# Reading a Binder's Interface with a Helix-Turn-Helix Domain Protein

The target is a bacterial helix-turn-helix domain protein.

Target: MTTHRKRTNTDVRAEKDALYADLERGALTLGQATRRMRKIIGVSQAEYATQILKIYPRVLMAIENDRGNPTLETLEKVAKPFGLKVAFVREKPETREGEQ

Starting binder: QSIFEKAIEAIQNASPEQLKEFKPYFEKLLEELEEKEEEGHGGDKIKRLKRYLKALLALIDIRLDAKEEEEEEEEEQD

Every structure and every binding outcome here is computed, not measured, and any of them could be mistaken.

## Helix 3 and the edge of helix 1

Problem: Two changes on the binder's helix 3 come together, A58V and I62V. A58 rests on the target's I41, and I62 on the target's K16 and F82. Which direction does the affinity for the target move?

Solution: Nowhere, by the prediction; it stays put, and the starting design remains the current lead. V58 reaches the target's V12 and I40 as well as I41, while V62 keeps K16 and F82. Perhaps the bulk gained at 58 is offset by the bulk trimmed at 62.

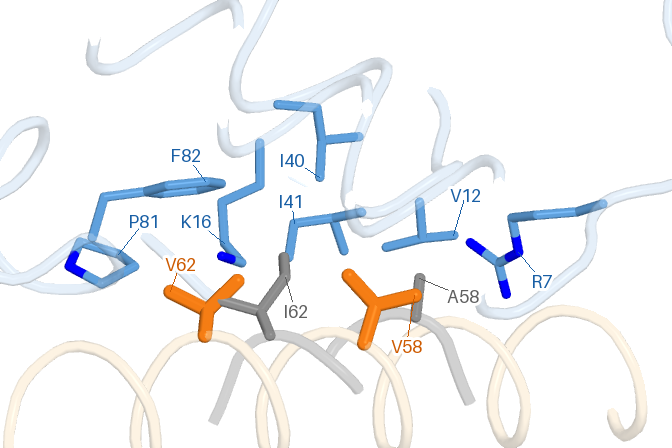
Close-up of A58V and I62V with the target's R7, V12, K16, I40, I41, P81 and F82; old side chains are gray, new ones orange and target residues blue. Here and below, any dashes link polar atoms that lie close in one sampled model; the discussion ignores those that don't recur across predictions.

Problem: The next design pairs E9D on helix 1 with E37Y in a loop. E9 forms a salt bridge with the target's K54; E37 has no steady contact with the target. Predict the direction in which the pair shifts affinity.

Solution: Upward; affinity likely rises, and both changes carry forward. D9 keeps the salt bridge with K54, as its preserved negative charge would suggest, and Y37 still touches nothing steadily. The contacts therefore don't explain the gain, and the two changes can't be told apart.

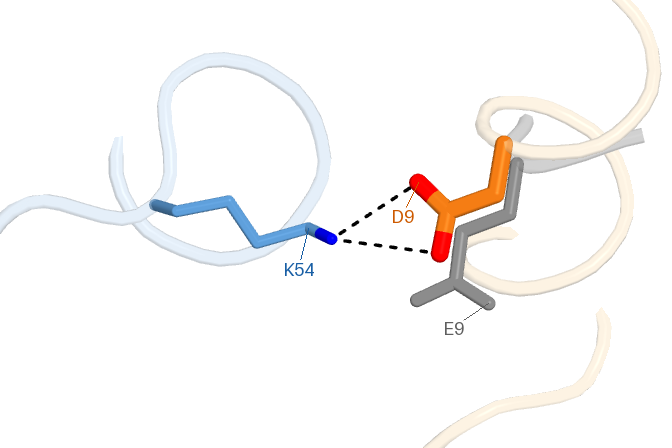
Close-up of E9D with the target's K54.

Problem: On helix 3, R51 forms a salt bridge with the target's E47, and A55 sits against the target's I41. Claim: the variant with R51G and A55D is a better binder than the current lead. Agree or disagree?

Solution: Disagree; it is predicted to bind far worse, and the lead stands. The model no longer settles on a believable placement, so there are no new contacts to read. A likely reason is that G51 cannot pair with E47 while D55 brings a charge toward greasy I41, though the design doesn't separate the two.

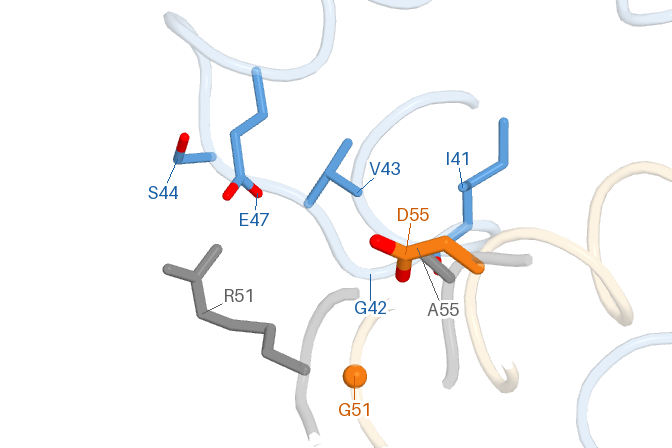
Close-up of R51G and A55D with the target's I41, G42, V43, S44 and E47.

## The F82 loop and the Q51–I52 patch

Problem: A66, near the end of the binder's helix 3, has no steady contact with the target. Can you tell me whether A66V improves or worsens binding?

Solution: It improves it, according to the prediction, and V66 joins the current lead. The new side chain rests on the target's F82 and G83. Nearby, R63 now hydrogen-bonds to the backbone of the target's P81, and Q12 to that of I52. The likely reason is simple: a larger greasy side chain covers more of the greasy surface at F82.

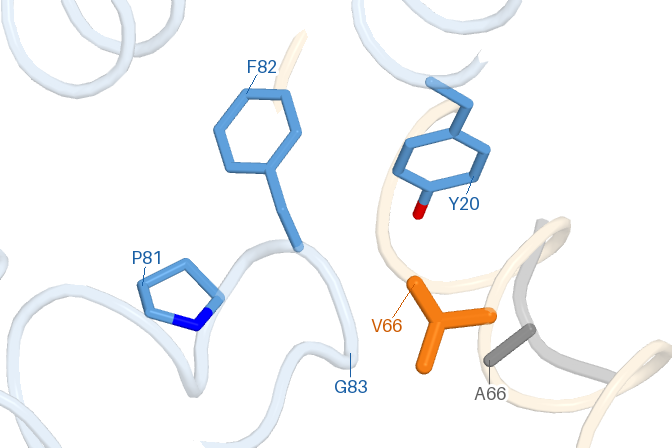
Close-up of A66V with the target's Y20, P81, F82 and G83, the old binder laid onto the new pose.

Problem: I8 on helix 1 rests on the target's I52, and A55 on helix 3 now only grazes the target's I41 and V43. How's binding affected by I8Y and A55S together?

Solution: Positively, the model expects, and both changes carry forward. Y8 spreads over the target's Q51 as well as I52, S55 settles against I41, and D61 gains a hydrogen bond to the target's N9. Some contacts go, including F4 with Q51 and L59 with I41. Tyrosine's broad aromatic ring probably helps at the Q51–I52 patch, but the gain belongs to the pair.

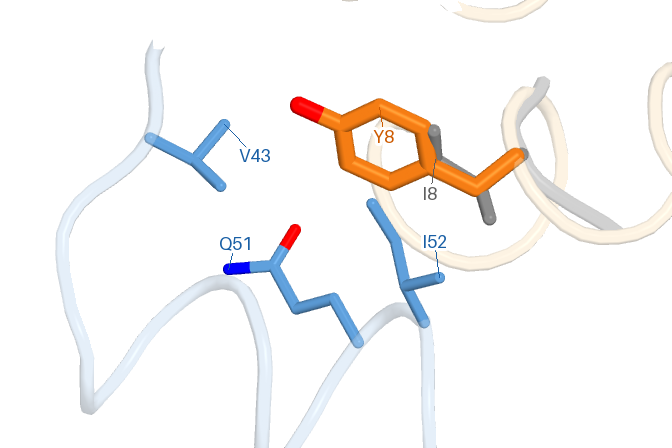
Close-up of I8Y with the target's V43, Q51 and I52.

Problem: V66 in the current lead lies against the target's F82 and G83. Which direction does predicted affinity move with V66A, the return to the original residue?

Solution: Downward, and by a large margin, so V66 stays. A66 hardly reaches G83 and loses F82. Two salt bridges also disappear from the model, E68 with the target's R13 and E69 with the target's K16. Alanine is probably too small to cover the greasy surface here.

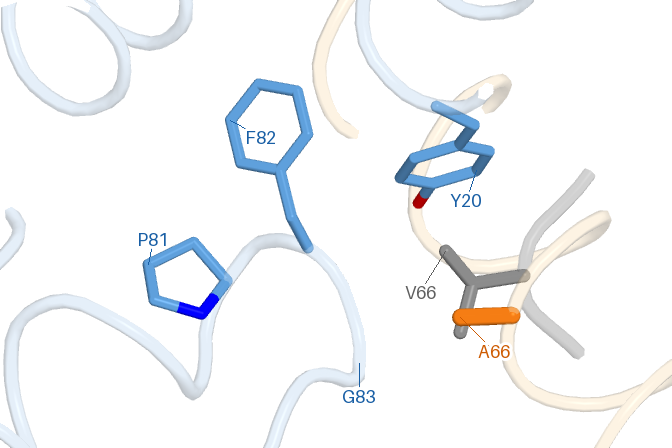
Close-up of V66A with the target's Y20, P81, F82 and G83.

Problem: Y8 covers the target's Q51 and I52. Predict the direction in which Y8R shifts affinity.

Solution: Downward; affinity likely drops, and Y8 stays. R8 hydrogen-bonds to Q51 and still lies against it, but its contact with I52 is gone. Arginine brings a positive charge and no aromatic ring, which probably makes it a poorer cover for greasy I52.

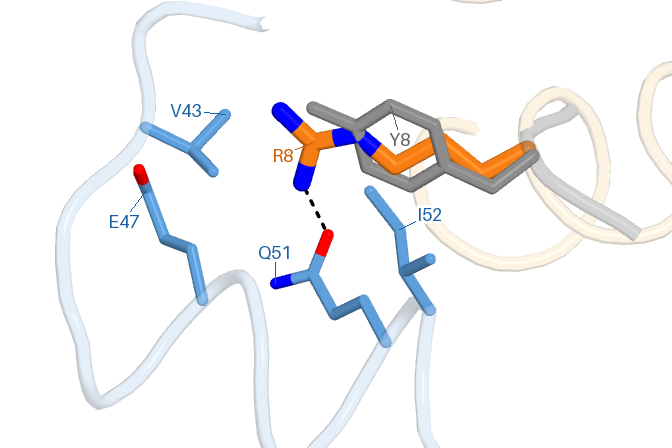
Close-up of Y8R with the target's V43, E47, Q51 and I52.

## The outer half of helix 3

Problem: D61 hydrogen-bonds to the target's N9 and touches the target's V12. Claim: the D61E variant is a better binder than the current lead. Agree or disagree?

Solution: Disagree; it's predicted to be about equal, and D61 remains. E61 still touches N9 and V12 and adds a salt bridge with the target's R13, but the hydrogen bond to N9 is lost. One polar contact may simply be traded for another, since both side chains carry the same charge.

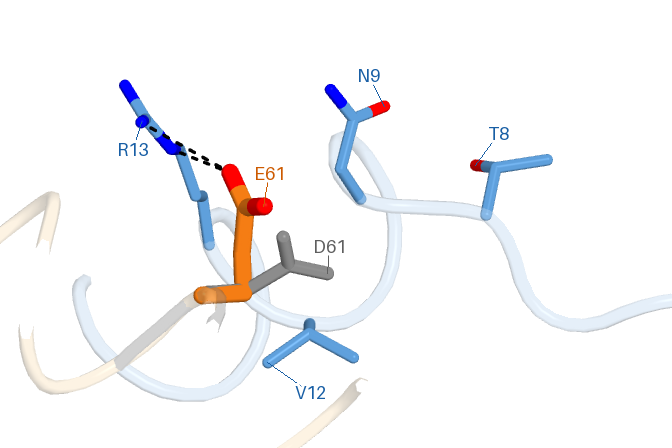
Close-up of D61E with the target's T8, N9, V12 and R13.

Problem: V66 again lies against the target's F82 and G83. Can you tell me whether V66Q, which swaps a greasy side chain for a longer polar one, improves or worsens binding?

Solution: It worsens it, and the predicted loss is large, so V66 stays. Q66 makes hydrogen bonds to the backbone of the target's P81 and F82, yet they don't rescue the design. A polar side chain is probably a poor substitute for greasy cover at F82.

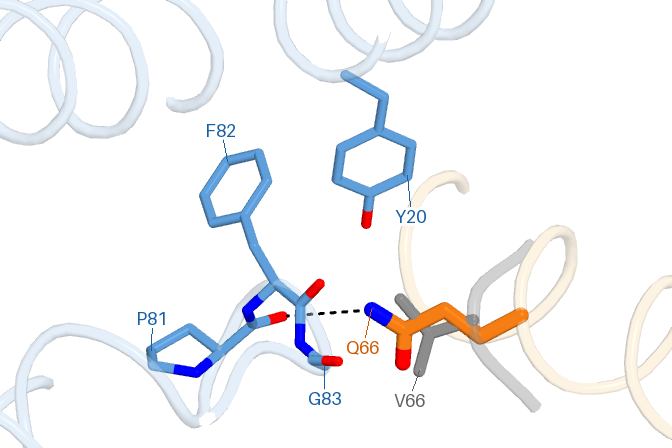
Close-up of V66Q with the target's Y20, P81, F82 and G83.

Problem: R63 on helix 3 hydrogen-bonds to the backbone of the target's K80 and P81, while E38 in the loop has no steady contact. How's binding affected by E38D and R63V together?

Solution: It isn't, really, as far as the model can tell, and the lead keeps E38 and R63. V63 only brushes P81 and D38 touches nothing steadily, while L59 regains the target's I41. Valine cannot make arginine's hydrogen bonds, but their loss seems affordable in this pairing.

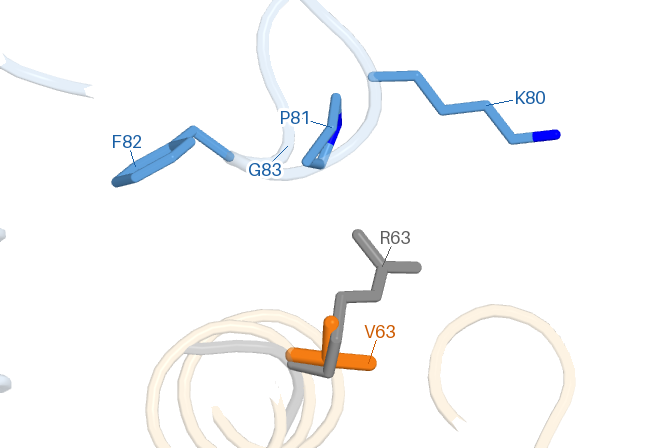
Close-up of R63V with the target's K80, P81, F82 and G83.

## Polar contacts around E47, I52 and P81

Problem: Neither E38 in the loop nor Y52 on helix 3 has a steady contact with the target. Which direction does predicted affinity move with E38D and Y52K?

Solution: Nowhere; it stays put, and neither change is kept. K52 forms a salt bridge with the target's E47, but R51 loses its own with the same residue. That looks like one positive partner replacing another, which would fit the flat result.

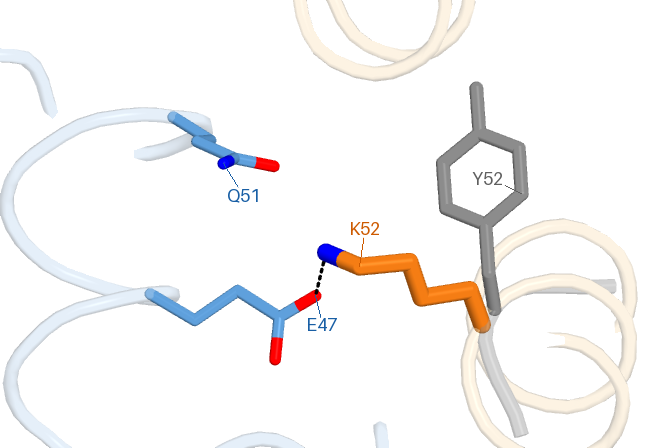
Close-up of Y52K with the target's E47 and Q51.

Problem: Q12 on helix 1 lightly touches the target's I52 and P81, and R63 hydrogen-bonds to the backbone of the target's K80 and P81. Predict the direction in which Q12A and R63V together shift affinity.

Solution: Downward; affinity likely drops, and the lead is unchanged. A12 has no steady contact, and V63 only brushes P81. R63V looked neutral alongside E38D, so suspicion falls on the shorter side chain at 12, without proof.

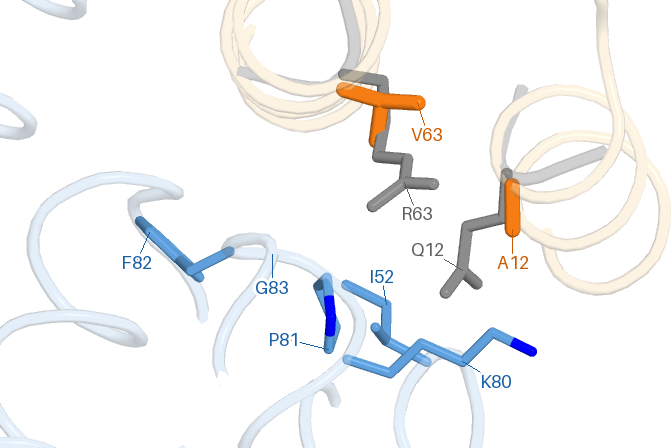
Close-up of Q12A and R63V with the target's I52, K80, P81, F82 and G83.

Problem: Q12A returns, now with R51K; R51 forms a salt bridge with the target's E47. Claim: this variant is a better binder than the current lead. Agree or disagree?

Solution: Disagree; it is predicted to bind worse, so Q12 and R51 stay. A12 again has no steady contact, and K51 merely grazes the target's G42. Lysine keeps the positive charge but not the pairing with E47, so either change could be responsible.

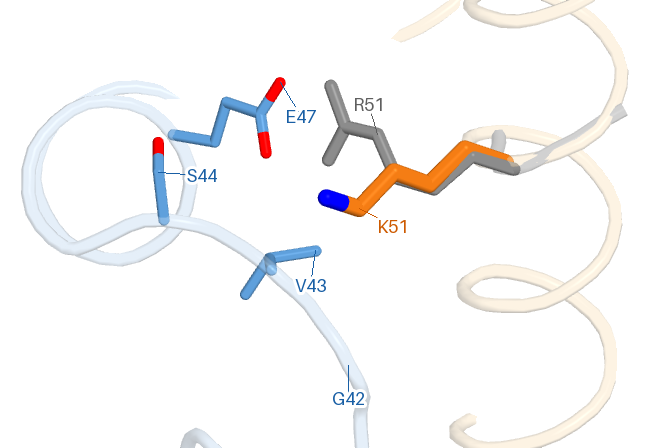
Close-up of R51K with the target's G42, V43, S44 and E47.

## From I41 to R13

Problem: S55 sits against the target's I41. Can you tell me whether S55D improves or worsens binding?

Solution: It worsens it, by a wide predicted margin, and S55 stays. D55 shifts to the target's V43 and lies close to the target's E47, while R51 loses its salt bridge with E47. Two negative charges near each other probably repel.

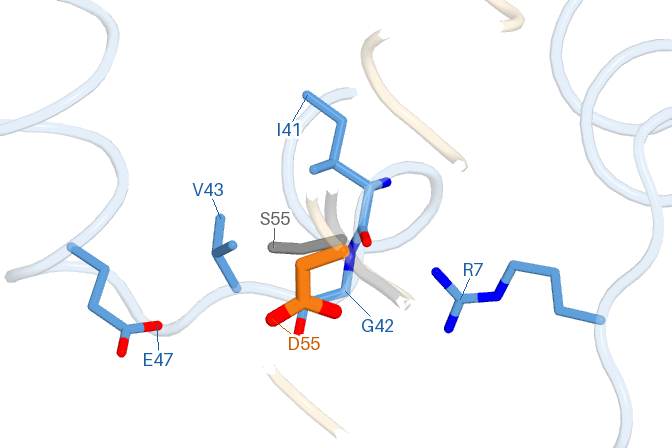
Close-up of S55D with the target's R7, I41, G42, V43 and E47.

Problem: S55 touches the target's I41, and D61 hydrogen-bonds to the target's N9 and rests on V12. How's binding affected by S55E and D61R together?

Solution: Negatively, and strongly so in the prediction; the lead keeps S55 and D61. E55 touches G42 and V43 but comes close to E47, and R61 still touches N9 and V12 but comes close to the target's R13. Like charges now meet at both places, a likely reason for the loss, with the shares unknown.

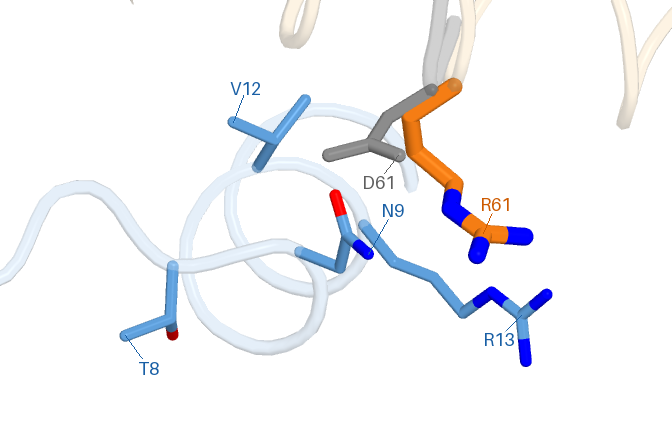
Close-up of D61R with the target's T8, N9, V12 and R13.

Problem: E68, near the end of helix 3, forms a salt bridge with the target's R13. Which direction does predicted affinity move with E68T?

Solution: Nowhere; it stays put, and E68 is retained. T68 has no steady contact, and the model also drops R51's salt bridge with E47 and D61's hydrogen bond to N9. D65 still pairs with R13, which may be why an uncharged residue at 68 is tolerated.

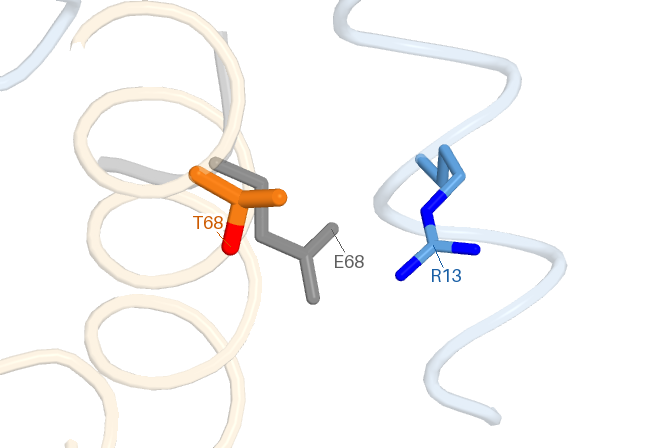
Close-up of E68T with the target's R13.

## The whole interface

The best design overall carries I8Y, E9D, E37Y, A55S and A66V, and is predicted to bind far better than the starting one.

Final binder: QSIFEKAYDAIQNASPEQLKEFKPYFEKLLEELEEKYEEGHGGDKIKRLKRYLKSLLALIDIRLDVKEEEEEEEEEQD

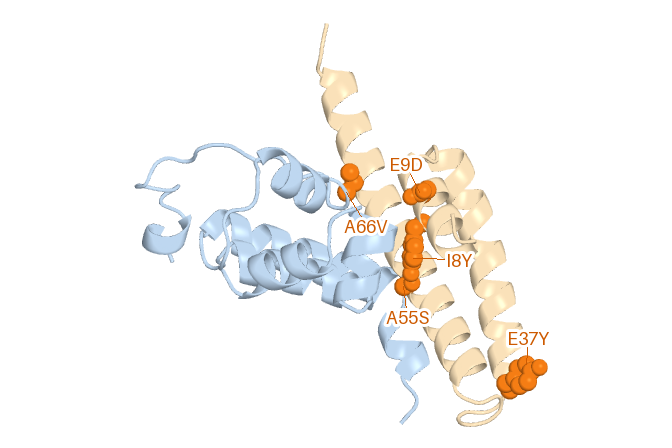
The whole final complex, with the target in pale blue, the binder in pale orange and the side chains that differ from the start as orange spheres.

## What this target wants from a binder

The predictions favor a greasy side chain of valine's size at 66, against the target's F82 and G83: alanine is too small and glutamine too polar. At 8 they favor an aromatic residue over the target's Q51 and I52. Arginine does worse there, while tyrosine's advantage over isoleucine was seen only alongside A55S.

Position 55 calls for something small and uncharged beside I41. Acids there do badly in every design that has them, and S55D shows it alone, with the target's E47 close by. Near that same E47, a positive charge at 51 makes sense, though its replacements were never tried alone.

Toward the target's R13 and K16, negative side chains suit the surface. D65 pairs with both, and position 61 accepts either acid; arginine there is suspect, but was tried only with S55E. Position 68 is more forgiving. An acid at 9 can pair with K54, and Q12 seems worth keeping, since both designs that lose it fall back. Above all, avoid placing acids near E47 or giving up greasy cover at F82.